The starting design is a 72-residue minibinder modelled against a conjugal transfer protein from Streptococcus.

Target sequence: MKLIDDTETESEEKEDLDSFLNLFFTNYTTNQENLDLLAKDISALENTTYKSLDYSYYKSDGKKVMAFAQVTFEIAGNTHSENFTLSLQPKDESYFVQSLKHTIPKNYTKTNTTKGDTK

Starting design: MSEEEGEFEFETAEEFARRMFANNGLEFPEEMAKEFNAVMGNEEPDDSYGERAFRYLIRLIAAVAARRRRRS

Predicted starting complex, target first:
């Protein structure tokens, strides 16, 4: 899977993808009906305003695009920076979101030493 | 209960929750953390786990903010 982000010859594709992500996240926070046209089975956020796409990079194999996006939301008057991974399919000269994953770490397991094993 | 062992490489779901609440000037009490963990579980998360946590926390923050606005 080839990075789109790393070449100047692909900057037009990156601009198109960034534009699509802005459209997606705008509707992700405002309009379920429009979101249904852009994505498979993704519910719009409530009480959240999309502010900006802060960072993005993409990997493509010609059939699908994997996107990493860092975006800023406003929630209850304060900003939140959050990271997402998206799976996109080309569709009708644009894209369609097949999946959206909010990236947080799994629960931290600092040690796997069984506690209380002493005899 | 201490989570600061000095070996802290990843944000847990509970740490995520505290960060989101703190961004809004809110404390995340231990009782709420227990409910959050019970609702979210520590079962093997699928790809939607982070989104479910995020959505749940948004609703909690909005509810707390709404209660603070009902003072008039």
């Amino acid at each position: 899977m080839k990075l789109i982000d790393d070449t100047e010859t692909e900057s037009e594709e990156k601009e198109d993808l960034d534009s699509f992500l802005n459209l997606f996240f705008t509707n992700y926070t405002t309009n379920q009906e429009n979101l249904d046209l852009l994505a498979k089975d993704i519910s719009a956020l409530e009480n959240t305003t999309y502010k900006s796409l802060d960072y993005s990079y993409y990997k493509s194999d010609g059939k699908k695009v994997m996107a990493f996006a860092q975006v800023t939301f406003e929630i209850a008057g304060n900003t939140h920076s959050e990271n997402f991974t998206l799976s996109l399919q080309p569709k009708d000269e644009s894209y369609f979101v097949q999946s959206l994953k909010h990236t947080i770490p799994k629960n931290y397991t600092k040690t796997n030493t069984t506690k209380g094993d002493t005899k | 209960m201490s989570e600061e062992e000095g070996e802290f490489e990843f944000e847990t779901a509970e740490e995520f929750a505290r960060r989101m609440f703190a961004n809004n000037g809110l404390e995340f009490p231990e009782e709420m953390a227990k409910e959050f963990n019970a609702v979210m579980g520590n079962e093997e998360p699928d790809d939607s786990y982070g989104e479910r946590a995020f959505r749940y926390l948004i609703r909690l923050i909005a509810a707390v903010a709404a209660r603070r606005r009902r003072r008039s």

All structures and outcomes here are computed predictions of the interface, with no experiment behind them. Target residues are marked as such, and all others are the binder's.

Helix 4 sets Phe54 among target Leu45, Phe73, Ile75, Glu82, Phe84 and His102, a largely hydrophobic patch, with Ile58 alongside. Arg55 hydrogen-bonds to the backbone of target Ser43 and Ala44. On helix 2, Arg19 forms a salt bridge with target Glu82, while Met20 and Asn23 lie against target His80.

Against the starting design, R19N with N23S is predicted to make a far poorer binder. Arg19 paired with target Glu82 and Asn23 hydrogen-bonded to target His80, but the variant cannot be placed reliably. Both replacements are shorter and Asn19 carries no charge, so either could be responsible.

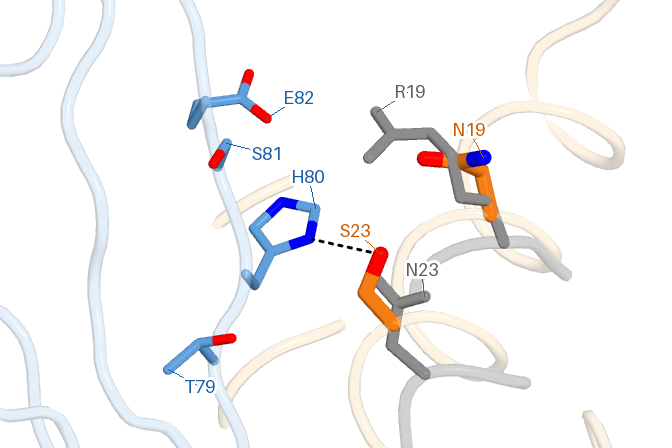
R19N and N23S beside target His80 and Glu82, with old side chains gray, new ones orange and target residues blue. Throughout, dashed lines are the polar contacts of just the one model drawn; the text goes by what most predictions agree on, which may be fewer bonds.

R19Y with G25N leaves the predicted hold on the target much looser. Gly25 had no steady contact, and no dependable pose emerges for the variant. Tyrosine cannot supply a positive charge to target Glu82, a plausible cause, though replacing a loop glycine could also matter.

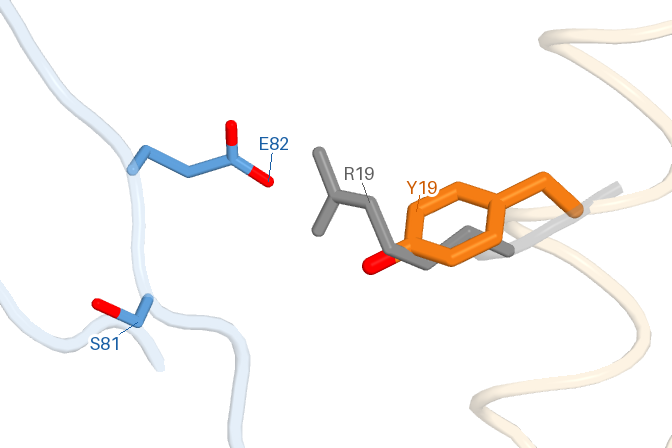
R19Y beside target Ser81 and Glu82.

For M20F with R55L, the computed comparison with the running best comes out far worse. Met20 rested on target His80, and Arg55 bonded to the backbone of target Ser43 and Ala44. The new contacts are uncertain, but a leucine side chain cannot make those bonds, and phenylalanine may fit less readily than flexible methionine.

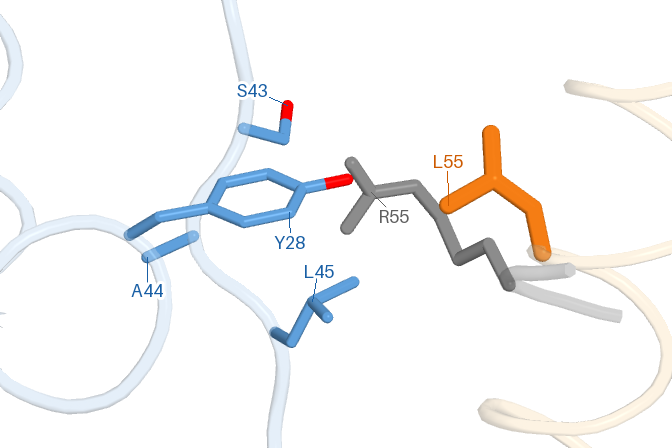
R55L beside target Ser43, Ala44 and Leu45.

With F16M and R59E, the binder is predicted to grip the target better, and both edits are carried forward. Phe16 touched target Glu82 and His102; in a shifted pose, Met16 touches target His102 and Ile104. Glu59 gives up the salt bridge Arg59 made with target Glu46, and Phe54 leaves target Leu45. That bridge appears dispensable, though neither edit can be credited alone.

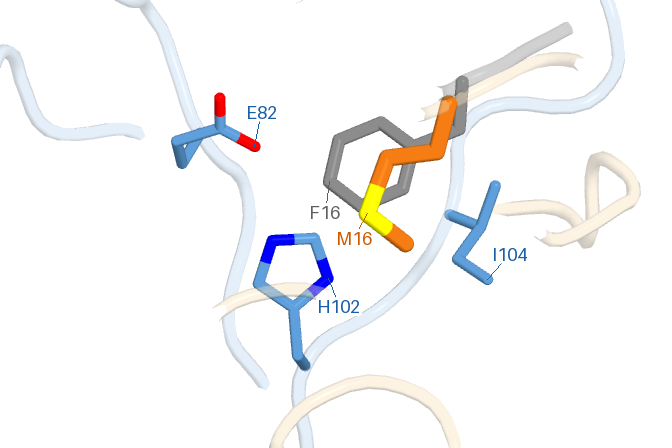
F16M beside target Glu82, His102 and Ile104.

When R19Y and F54M are modelled, the complex is greatly destabilized. No reliable pose remains. The edits remove both the charge facing target Glu82 and the aromatic ring against target Phe73 and Phe84, and either loss could account for the result.

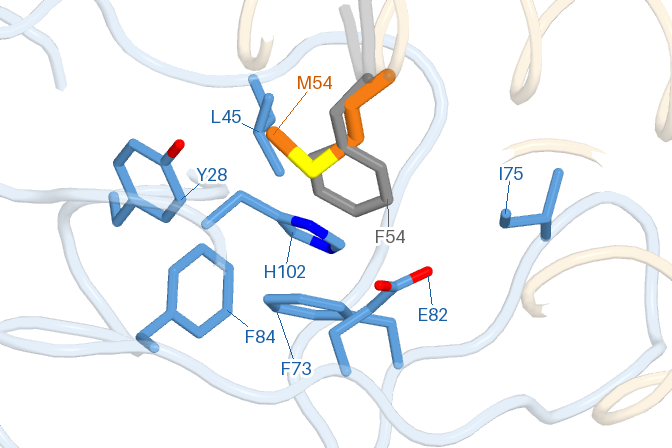
F54M among target Leu45, Phe73, Ile75, Phe84 and His102.

The calculations indicate that R19Y, A38E and L57I together strongly disfavor complex formation. The variant finds no convincing position. Of the replaced residues, only Arg19 had a steady contact, so suspicion falls on its lost salt bridge, although the other edits could disturb the binder's own helices.

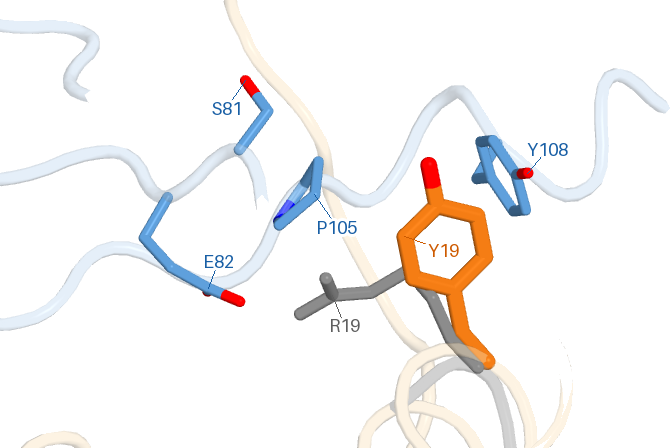
R19Y laid onto the earlier pose, with target Ser81, Glu82, Pro105 and Tyr108.

Against the running best, R19Y with N24S is predicted to give a much poorer binder. Asn24 hydrogen-bonded to target His80 and the backbone of target Ile75 and Ala76. Serine may be too short to span these, and the Arg19 charge goes too, but the pose is too uncertain to separate the effects.

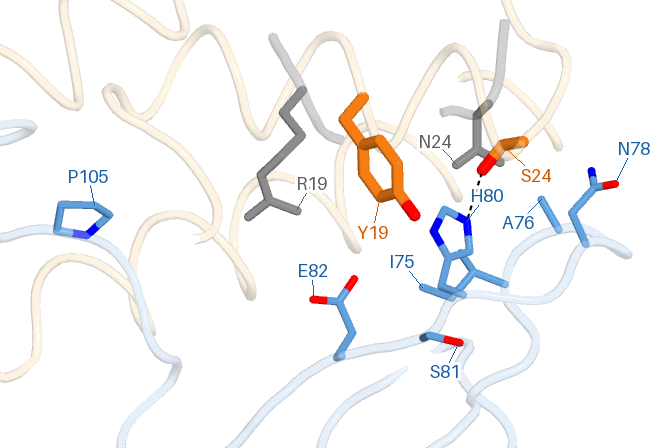
N24S and R19Y beside target Ile75, Ala76, His80 and Glu82.

F10Y, E51D and R55M leave the modelled hold looser than the running best's. The pose shifts, with Tyr10 against target Thr103 and Ile104. Asp51 trades a hydrogen bond to target Tyr28 for one to the backbone of target His102. Met55 still touches target Leu45 but lacks arginine's bonds to the target backbone, a loss the new contacts may not repay.

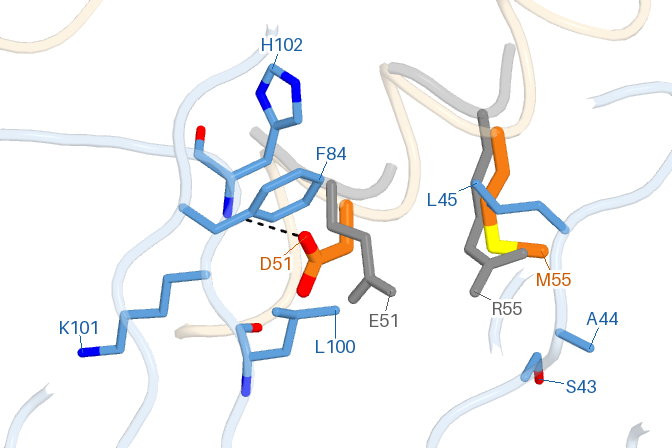
R55M and E51D beside target Ser43, Ala44, Leu45, Lys101 and His102.

For E15L, A62V and A65F, predicted binding is worse than the running best's. Position 15 stays off the target, Val62 keeps the contact with target Asn47, and Phe65 reaches target Ala76 and Asn78. The added bulk may drive the accompanying shift, in which Met16 leaves target His102 and Asn24 exchanges its bond to target Ile75 for bonds to target Thr79.

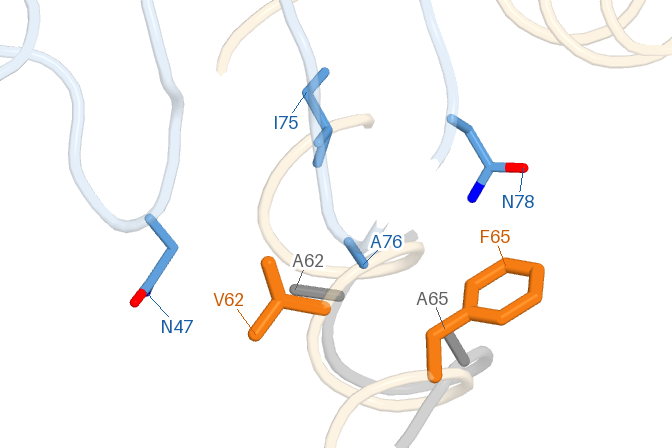
A62V and A65F beside target Asn47, Ala76 and Asn78.

With E9K, M20Q and F54M, the binder is expected to grip far worse. It has no trustworthy pose. Lys9 puts a positive charge where glutamate lay against target Lys106, Gln20 is more polar than the methionine on target His80, and the Phe54 ring is gone. Any of these could contribute.

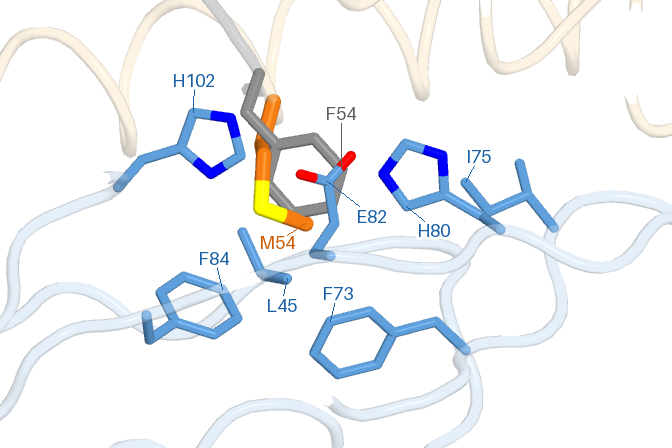
F54M among target Phe73, Ile75, His80, Phe84 and His102.

When E5D and G50I are modelled, the complex is destabilized. Position 5 makes no steady contact either way. Gly50 only grazed the target, whereas Ile50 presses on target His102 and may nudge the binder aside. Glu9 gains a salt bridge with target Lys106, but Asn24 loses its bond to target Ala76 and Ile61 leaves target Ile75.

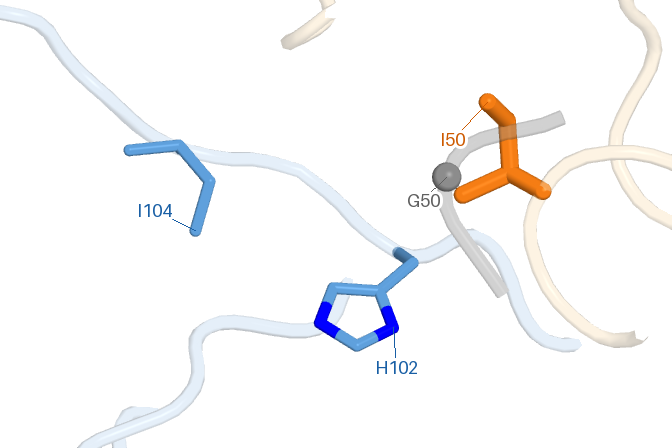
G50I beside target His102 and Ile104.

The calculations indicate that E9L with E11R strongly disfavors the complex. Glu9 lay against target Lys106, and Glu11 brushed the same stretch. The variant cannot be placed with confidence, but removing acidic groups and adding a positive one near a lysine is plausibly unfavorable.

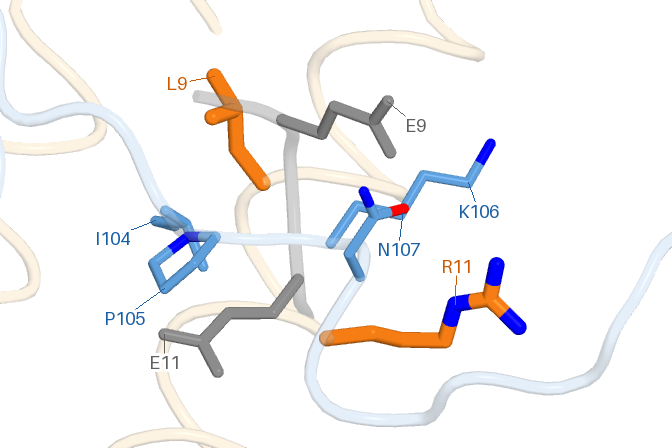
E9L and E11R laid onto the earlier pose, with target Ile104, Pro105 and Lys106.

Against the running best, E7R with F8Y is predicted to leave binding about the same, and the edits are not kept. Neither position holds the target steadily before or after, which fits the result, although Phe10 gains a contact with target Thr103.

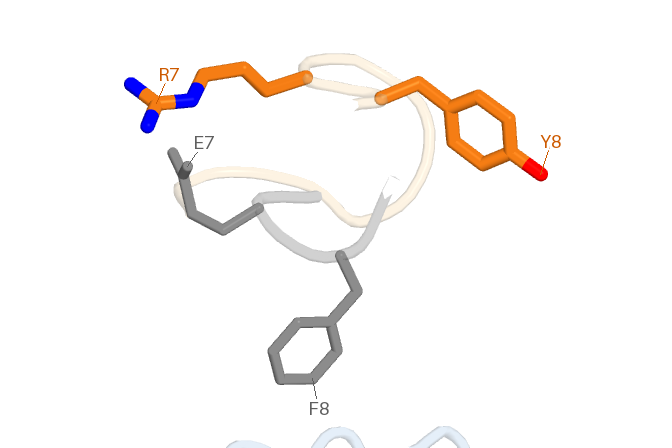
E7R and F8Y, with the old binder laid onto the new pose and no target residue close enough to draw.

N24S with G25N leaves the predicted hold tighter, and this variant becomes the running best. Ser24 keeps only the hydrogen bond to target His80, Asn25 just reaches target Asn78, and Asn23 stops resting on target His80. These contacts do not explain the gain. Each edit earlier fared badly alongside R19Y, which now looks the likelier cause of those losses.

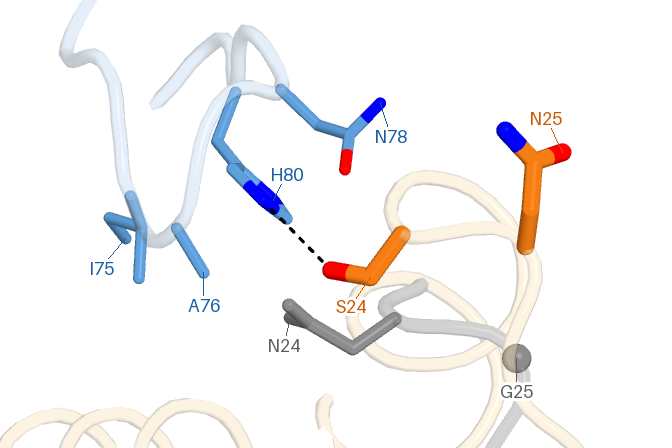
N24S and G25N beside target Ile75, Ala76, Asn78 and His80.

For R19Y, D47E and F54M, the computed result is far worse than the new running best. No credible pose is found. Glu47 retains the charge that Asp47 offered target Lys101, so losing the Arg19 salt bridge and the Phe54 ring seems the stronger explanation.

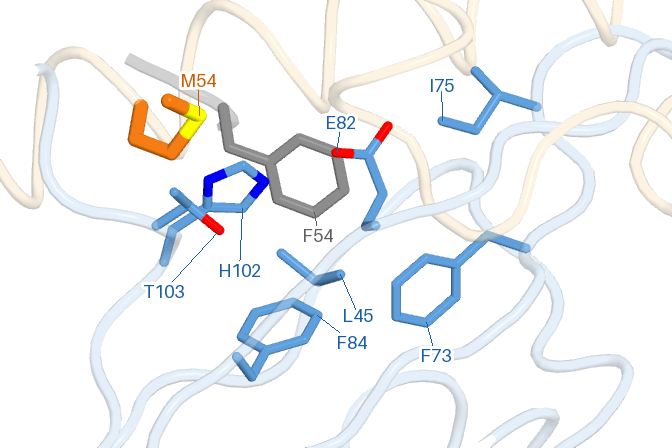
F54M laid onto the earlier pose, with target Leu45, Phe73, Phe84 and His102.

With A33Q, P45L and A62Q, the binder is predicted to grip better, and all three edits are kept. Binder positions 33 and 45 have no steady contact before or after, and Gln62 meets target Asn47 as alanine did. The pose shifts, bringing Phe8 and Phe10 onto target Pro105 and letting Glu11 hydrogen-bond to target Thr103, while Met16, Met20 and Asp47 give up contacts. The benefit may come from this reseating, and no single edit can claim it.

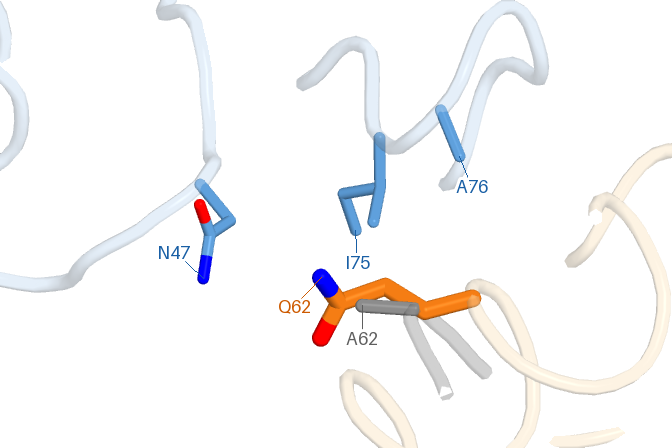
A62Q beside target Asn47, Ile75 and Ala76.

When F10R, R19Y and F54M are modelled, the complex is severely destabilized. Arg10 loses the contacts Phe10 had with target Thr103, Ile104 and Pro105. Tyr19 lies against target Pro105 and Tyr108 instead of pairing with target Glu82, and Met54 misses target His80. Glu9 also loses its backbone bond to target Lys106 as the pose shifts, so the damage appears widespread.

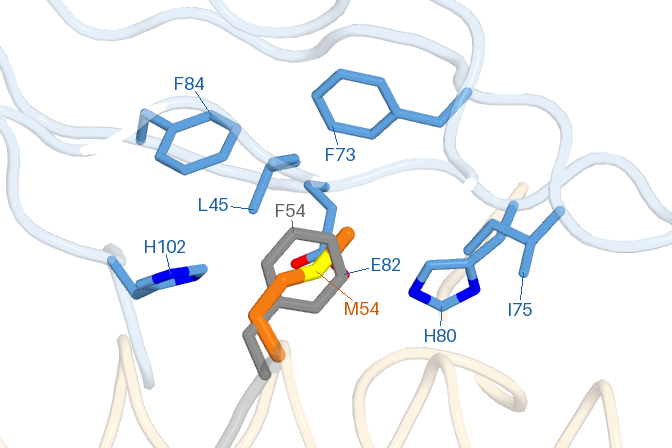
F54M among target Leu45, Phe73, His80, Glu82 and His102.

The calculations indicate that R19Y, F54M and L57I weigh heavily against complex formation. In the running best, Phe54 and Leu57 both touch target His80, and Arg19 links target Glu82 with the backbone of target His102. The variant has no dependable pose, perhaps because helices 2 and 4 lose support together.

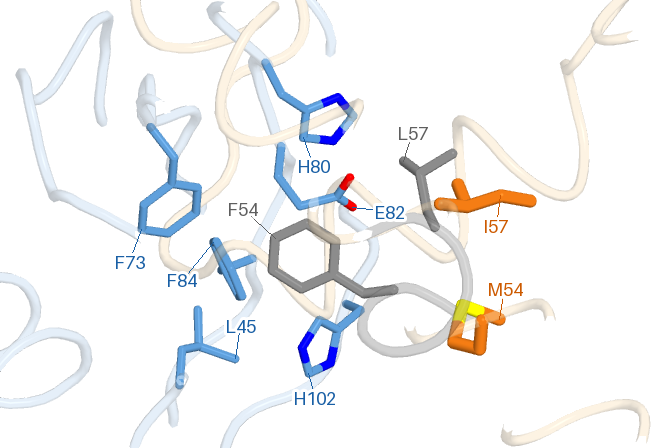
F54M and L57I laid onto the earlier pose, with target Phe73, His80, Glu82 and His102.

D47E with F54M leaves the predicted hold much looser than the running best's. Position 47 now has no steady contact with either side chain. Met54 keeps most of phenylalanine's neighbors but loses target Glu82, while Met20 gains target His102. This points toward F54M, suggesting that a flexible chain fills the site less well than a flat ring.

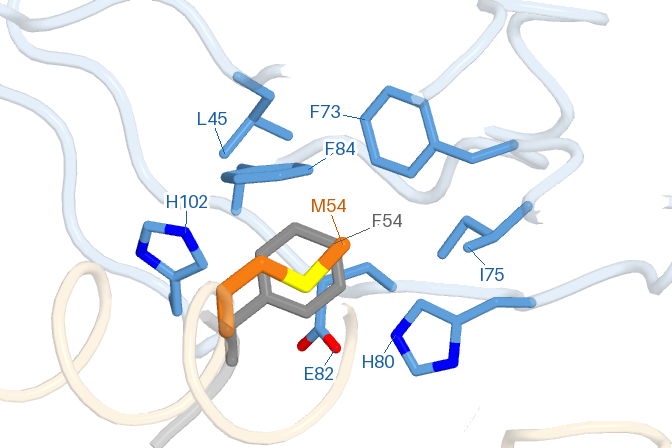
F54M among target Leu45, Phe73, His80, Glu82 and His102.

The overall best design carries F16M, N24S, G25N, A33Q, P45L, R59E and A62Q. It is predicted to bind far better than the start, with a confidently modelled interface.

Final design: MSEEEGEFEFETAEEMARRMFANSNLEFPEEMQKEFNAVMGNEELDDSYGERAFRYLIELIQAVAARRRRRS

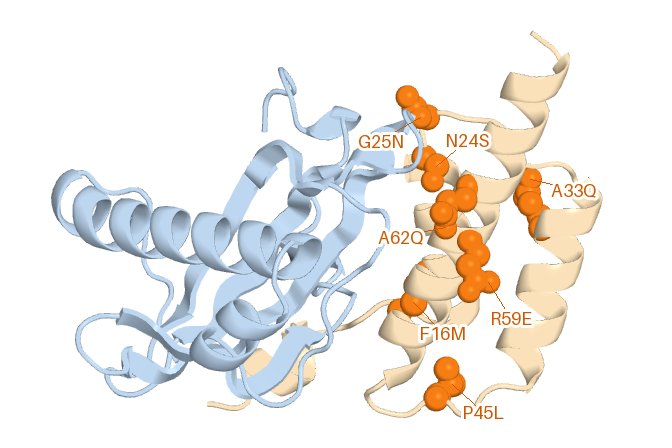
The final complex, with the target pale blue, the binder pale orange and side chains that differ from the start as orange spheres.

The predictions favor an aromatic ring at binder position 54, against target Leu45, Phe73, His80 and His102, and an arginine at 19 to pair with target Glu82. Every variant replacing either fares far worse, although neither is ever changed alone. Hydrophobic Leu57, Ile58 and Ile61 extend the packing around the ring, and position 55 appears to need a side chain that donates hydrogen bonds to the backbone of target Ser43 and Ala44.

At one edge, the favored design lays Phe8 and Phe10 against target Pro105 and offers acidic Glu9 and Glu15 to target Lys106. At the other, small polar residues follow a target strand: Asn23 and Asn25 make backbone hydrogen bonds with target Ser81 and Thr79 respectively, and Ser24 bonds to target His80.

The predictions argue against tyrosine or asparagine at 19, methionine at 54, nonpolar replacements at 55 and positive charge near target Lys106. More tentatively, they also disfavor added bulk at 50 or 65. The salt bridge to target Glu46 can be given up, and edits away from the interface deserve attention, since they may change how the whole binder sits.